Client: The target is a bacterial G/U mismatch-specific DNA glycosylase: MLTDIIANHIEVIFCGINPGLKSSNDGFHFSGRSNRFWKVLHQSGFTPYEIEAVNDISLLDFGYGLTTAVERATSRADELSKEEFEEALKSFTSKIIKYQPKYVAFLGKAAYKAFSKKKEILWGEQPENFCGAKVWVLPNTSGLNRGFTLDSLVTYYKEFYHTVNES

The starting binder is this 80-residue minibinder: MSEREKEARKLALTIEFWRRKAAKLEARARRAGSKRKLAQLEEIRERLNEAERQLSRRHLTRAARILRRVKELVGEVKAQ

Here is the predicted structure of the unmutated complex.
């Protein structure tokens, strides 16, 4: 099981859907070879270098954190049930209330769609806060997400970076 | 490249990262006329200069400690 990377009053917490099996086994976030998260964060400007997954805790050095919506590790996120997301909402809500990040960035639409119960979710900034945090929804960085190239991911994450950095 | 050399390079990039963020905050503080924020940013600049000196002397642990303090100070400026 992965340990959250979180501290009080961090600027951004990135929220994946759930751990992959490799990340859960290794104990490091986004450690799968095909996952583009660390490269995307660097290329979009969030971090000054591409963080290696084994050093994922260093994300806190830049004011950012990492968590998952659902704690159960799976090989694919579509193995998660609606009920698992519903149960996860209470735990996730408690984290946001406790740590009070300025922004929550959901990676993919699935978790936020389940948590908000909205029928449709658009990419980018959301109209409603979540427990006081501003909400963004960004594309999932998994290499399995064939709807997004690396360049298109960087475009979405860079827009978020500019918003965070201007505030 | 050795592990120690890789760490030194990451610290150098991190110093540059915080200098860029501090510069943006300084420009905003000048437009707002905030003397308090400008004084805080001067302290941040001095600490970044010290981190760079520690890095040049290969005091990597000390440079890293200074940069963690810079992060905290930048957070204080942004919280106002």
């Amino acid at each position: 099981m992965l340990t959250d990377i979180i501290a009080n009053h961090i600027e951004v917490i990135f929220c994946g859907i759930n751990p992959g099996l490799k990340s859960s086994n290794d104990g490091f976030h986004f450690s799968g070879r095909s996952n583009r998260f660390w490269k995307v964060l660097h290329q979009s400007g969030f971090t000054p270098y591409e963080i290696e997954a084994v050093n994922d805790i260093s994300l806190l050095d830049f004011g950012y954190g990492l968590t998952t919506a659902v704690e159960r590790a799976t090989s694919r996120a579509d193995e998660l049930s609606k009920e698992e997301f519903e149960e996860a909402l209470k735990s996730f809500t408690s984290k946001i209330i406790k740590y009070q990040p300025k922004y929550v960035a959901f990676l993919g639409k699935a978790a936020y769609k389940a948590f908000s119960k909205k029928k449709e979710i658009l990419w980018g900034e959301q109209p409603e806060n979540f427990c006081g945090a501003k909400v963004w929804v960004l594309p999932n960085t998994s290499g399995l997400n064939r709807g997004f190239t690396l360049d298109s991911l960087v475009t979405y994450y860079k827009e978020f970076y500019h918003t965070v950095n201007e505030s | 490249m050795s592990e120690r050399e890789k760490e030194a390079r990451k610290l150098a990039l991190t110093i540059e990262f915080w200098r860029r963020k501090a510069a943006k905050l300084e420009a905003r503080a000048r437009r707002a006329g905030s003397k308090r924020k400008l004084a805080q940013l001067e302290e941040i600049r001095e600490r970044l200069n010290e981190a760079e000196r520690q890095l040049s002397r290969r005091h990597l642990t000390r440079a890293a400690r200074i940069l963690r303090r810079v992060k905290e100070l930048v957070g204080e400026v942004k919280a106002q």

Where do they meet?

Consultant: The binder's first and third helices face the target's Gly45 to Tyr49 loop, its Leu60 to Tyr64 stretch and its helix from Tyr161 to Glu166, with target Glu11 and Glu52 nearby. Nothing here has been made or tested; structures and binding effects are all predictions. Each round edits the parent, the best design so far.

Client: Binder Lys10 packs against target Tyr49. Does p.Lys10His leave binding unchanged?

Consultant: No, predicted binding goes up, and this becomes the parent. His10 also rests on Tyr49, and binder Lys6 gains a salt bridge with target Glu52. A compact ring may suit the tyrosine better than a flexible chain.

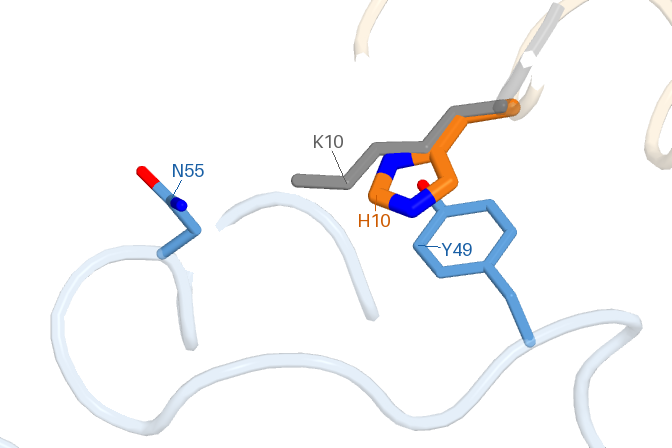
The p.Lys10His edit near target Tyr49 and Asn55, with the old side chain gray, the new one orange and target residues blue. Throughout, dashed lines are the polar contacts of just the one model drawn; the text follows the consensus of the predictions, so the two can differ.

Client: Binder Thr14 lies against target Phe62. Is p.Thr14Ser worth it?

Consultant: Not for binding; no real change is expected, so Thr14 stays. Serine only grazes target Pro48, Tyr49 and Phe62, which suggests threonine's extra methyl adds little.

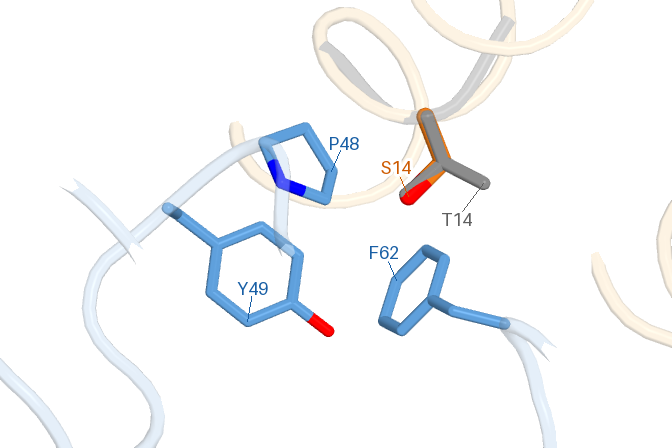
The p.Thr14Ser edit with target Pro48, Tyr49 and Phe62.

Client: Binder Phe17 packs against target Phe46, Pro48 and Phe62. True or false: p.Phe17Leu would boost affinity.

Consultant: False; predicted affinity falls sharply. Leucine reaches Pro48 and Phe62 but not Phe46, and the binder shifts. Its His10 gains hydrogen bonds to target Tyr49 and Asp61, but the links from binder Lys6 to target Glu52 and binder Lys21 to target Asn165 are lost. Leucine probably fills this hydrophobic patch too poorly.

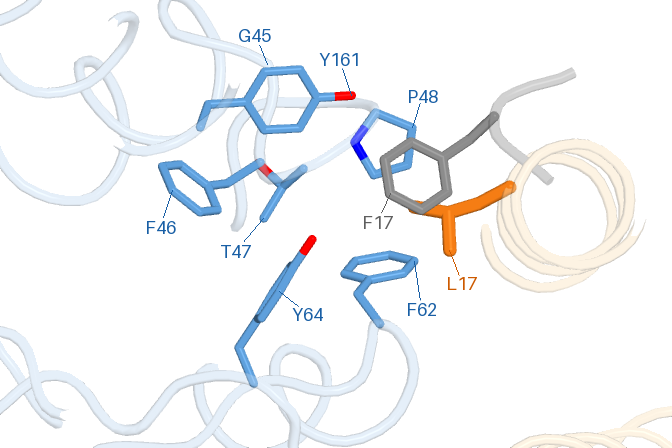
The p.Phe17Leu edit with target Phe46, Pro48 and Phe62.

Client: The parent keeps Phe17 on those same three residues, then. Does p.Phe17Met leave binding unchanged?

Consultant: No, it drops steeply in the prediction, and no reliable binding arrangement emerges. Methionine is hydrophobic too, so the patch seems to need a broad, rigid ring as well.

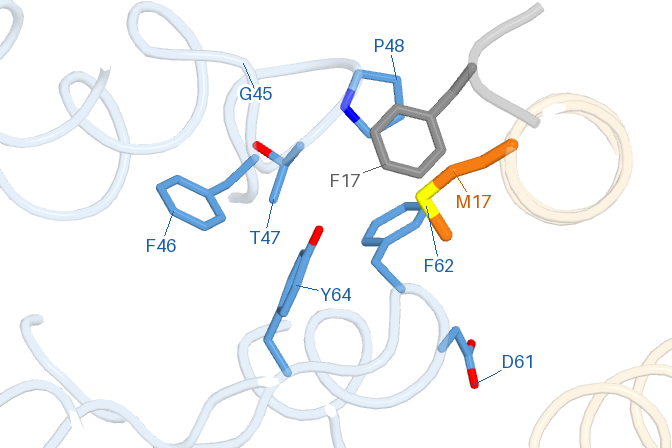
The p.Phe17Met edit with target Phe46, Pro48 and Phe62.

Client: Back at binder His10, which rests on target Tyr49, I'm thinking about p.His10Met. Worth it?

Consultant: Probably not; binding is predicted to fall, so histidine stays. Methionine still packs on Tyr49, and the contacts alone don't explain the loss. Both flexible chains, lysine and methionine, trail histidine, which hints at a preference for the ring.

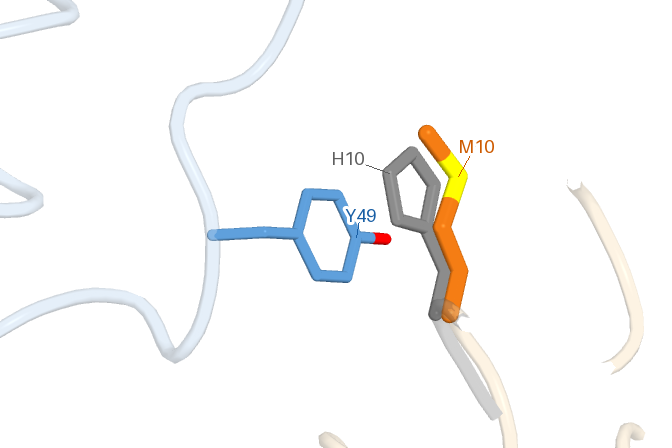
The p.His10Met edit with target Tyr49.

Client: Binder Lys6 forms a salt bridge with target Glu52. True or false: p.Lys6Arg would raise affinity.

Consultant: False; computed affinity stays about level, and Lys6 remains. Arginine keeps the positive charge but hardly reaches Glu52, so that bridge may be a minor contributor.

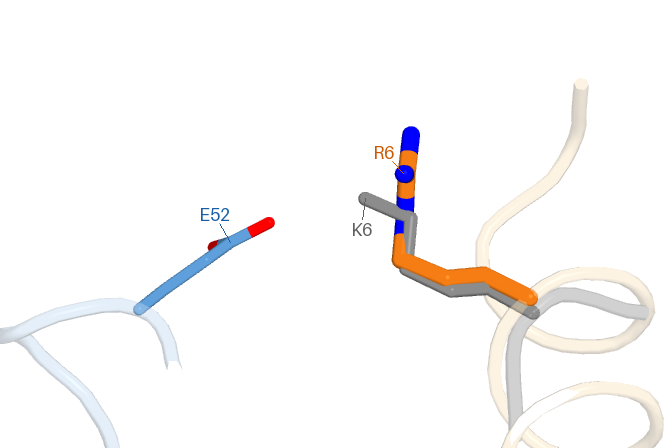
The p.Lys6Arg edit with target Glu52.

Client: Binder Trp18 leans on target Phe62. Does p.Trp18Arg leave binding unchanged?

Consultant: No, predicted binding is far weaker, and the binder can't be placed with confidence. Trp18 stays. Replacing a large aromatic surface with a charged chain likely spoils the hydrophobic cover over Phe62.

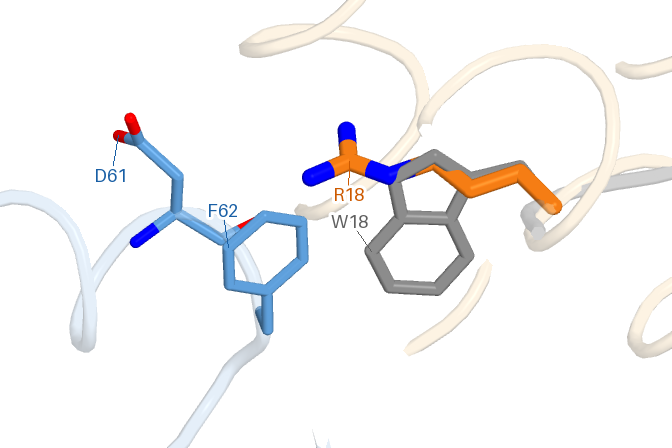
The p.Trp18Arg edit, overlaid on the parent's pose, with target Asp61 and Phe62.

Client: Binder Lys71 hydrogen-bonds to the backbone of target Leu60 and packs against Asp61. Is p.Lys71Arg worth making?

Consultant: Not for binding, which is expected to hold about steady; the parent keeps lysine. Arginine preserves both contacts and adds target Gly63. Elsewhere, binder Arg28 gains a salt bridge with target Glu166, while binder Phe17 loses target Phe46. Either long, positive side chain seems able to serve here.

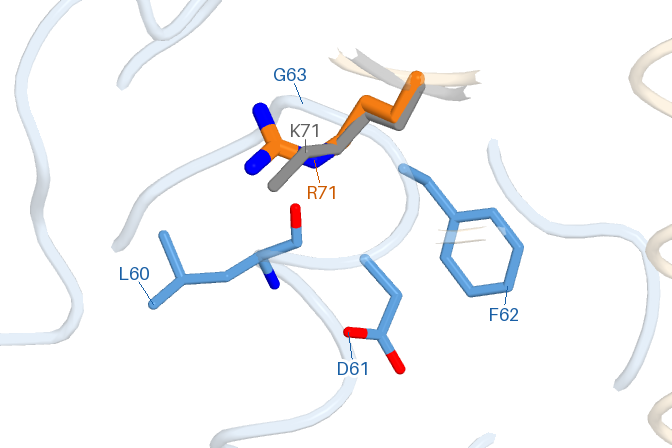
The p.Lys71Arg edit with target Leu60, Asp61 and Gly63.

Client: In the parent, Phe17 still sits on target Phe46, Pro48 and Phe62. True or false: p.Phe17Trp would boost affinity.

Consultant: True, predicted affinity goes up, and this is the new parent. Tryptophan keeps all three contacts and adds a hydrogen bond to the backbone of target Gly45, while binder Leu13 settles against target Pro48. The indole plausibly supplies the broad ring that leucine and methionine lack, plus an NH donor that phenylalanine lacks.

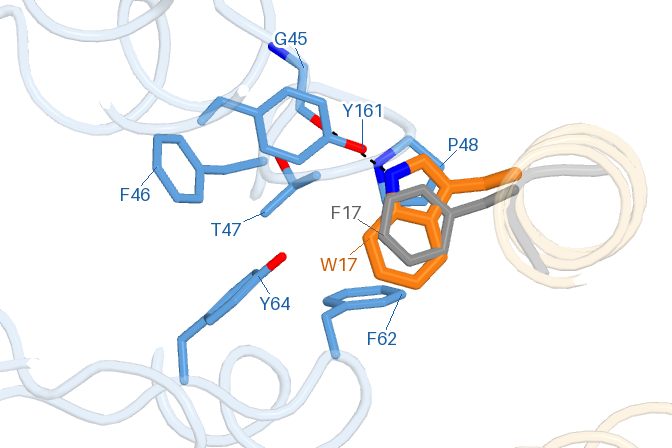
The p.Phe17Trp edit with target Gly45, Phe46, Pro48 and Phe62.

Client: Binder Arg28 now hydrogen-bonds to the backbone of target Asn165 and Ser167. Does p.Arg28Ala leave binding unchanged?

Consultant: Yes, essentially unchanged in the prediction, and Arg28 stays. Alanine makes no lasting contact, so those bonds to the target's chain end, which may be mobile, appear dispensable.

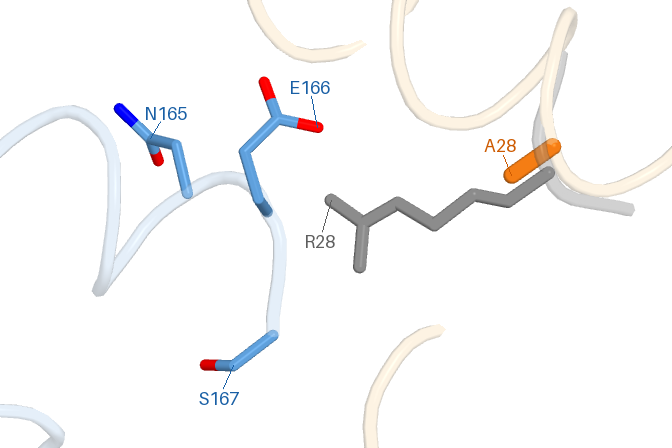
The p.Arg28Ala edit with target Asn165, Glu166 and Ser167.

Client: Binder Leu13 touches target Pro48. What about p.Leu13Gln? Worth it?

Consultant: Not for binding; little change is expected, so leucine is kept. Glutamine packs on Pro48 as well, suggesting that this contact doesn't require a fully hydrophobic side chain.

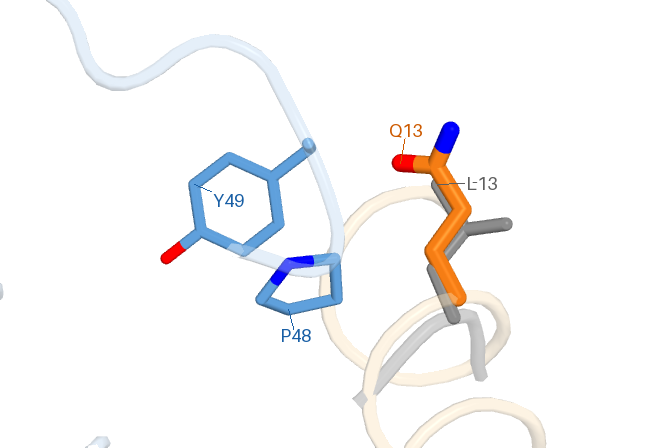
The p.Leu13Gln edit with target Pro48 and Tyr49.

Client: Binder Lys24 has a salt bridge with target Glu166. True or false: p.Lys24Tyr would strengthen binding.

Consultant: False; modelled affinity stays level, and the parent stands. Tyrosine packs against Glu166 instead, and binder Arg28 loses its bond to target Ser167. Charge pairing and packing may be worth about the same here.

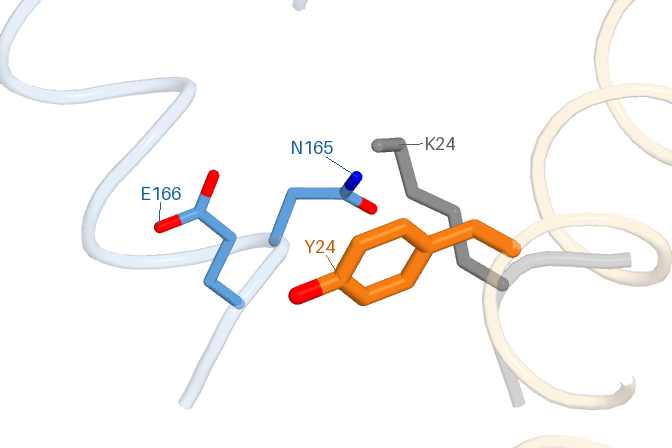
The p.Lys24Tyr edit with target Asn165 and Glu166.

Client: Binder Gly75, in the third helix, has no consistent contact with the target. Does p.Gly75Leu leave binding unchanged?

Consultant: No, computed binding goes up, and the edit is carried forward. Leucine packs against target Glu11. Binder Arg68 now touches target Asp61, and binder Lys71 adds target Phe62 and Gly63, though binder Leu13 leaves target Pro48. Leucine probably fills a gap, and it may also steady the helix, since it favors that shape more than glycine does.

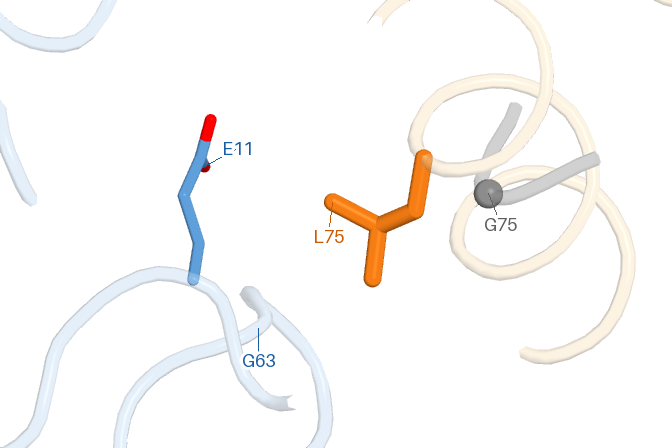
The p.Gly75Leu edit with target Glu11 and Gly63.

Client: In this parent, binder Lys24 only brushes target Glu166. Is p.Lys24Tyr worth it now?

Consultant: Not for binding; again no real change is expected, and lysine stays. Tyrosine packs on Glu166 and binder Leu13 regains target Pro48, but binder Lys71 loses target Gly63 and binder Lys78 loses a hydrogen bond to target Asn165. Position 24 seems to matter little in either parent.

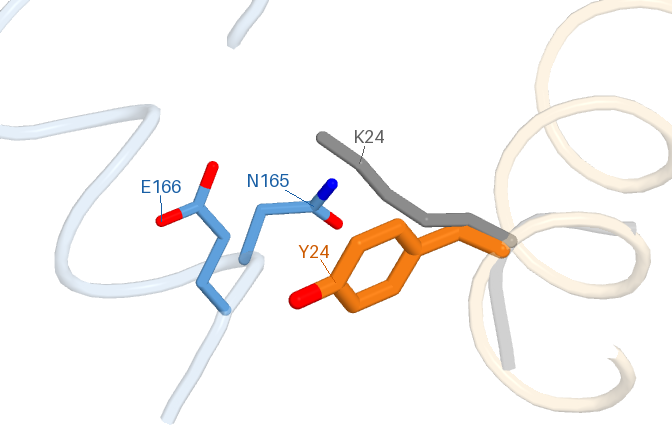
The p.Lys24Tyr edit in the Leu75 parent, with target Asn165 and Glu166.

Client: Binder Thr14 now makes only glancing contact with target Pro48, Tyr49 and Phe62. True or false: p.Thr14Asp would boost affinity.

Consultant: False; predicted affinity plunges, with no dependable model of the complex, so threonine is kept. Since serine is tolerated in an earlier parent, the likely problem is a negative charge shut away from water against these largely hydrophobic residues. Even a lightly touching position can be restrictive.

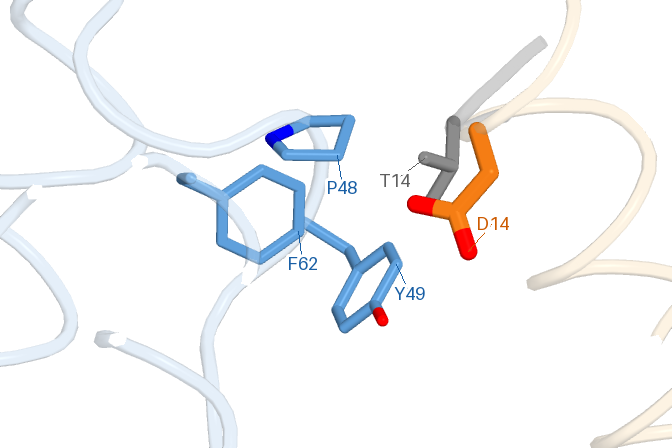
The p.Thr14Asp edit with target Pro48, Tyr49 and Phe62.

Client: Which design comes out best overall?

Consultant: The one carrying p.Lys10His, p.Phe17Trp and p.Gly75Leu. It is predicted to bind far better than the start, and its interface is modelled with confidence. Its sequence is: MSEREKEARHLALTIEWWRRKAAKLEARARRAGSKRKLAQLEEIRERLNEAERQLSRRHLTRAARILRRVKELVLEVKAQ

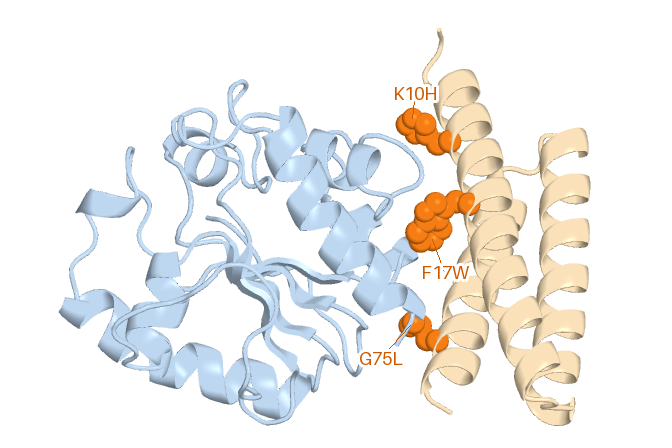
The whole final complex, with the target pale blue, the binder pale orange and side chains that differ from the start as orange spheres.

Client: So what does this target want from a binder?

Consultant: The predictions favor aromatic cover over target Phe46, Pro48 and Phe62. Binder position 17 does best as tryptophan, which also bonds to the target's Gly45 backbone, and binder Trp18 is worth keeping beside it. They also favor histidine at binder position 10 against target Tyr49, leucine at 75 against target Glu11, and a small, uncharged residue at 14.

Polar contacts surround that core. Binder Lys71 bonds to the target's Leu60 backbone, where arginine also serves. Binder Lys21 reaches target Tyr161 and Asn165, and binder Lys78 reaches target Glu11, Val164 and Asn165, but neither lysine is varied, so their value is uncertain. Binder positions 6, 13, 24 and 28 tolerate the substitutions tried, with no expected gain.

Above all, the predictions argue against leucine or methionine at binder position 17, arginine at 18 and aspartate at 14, and less strongly against methionine at 10.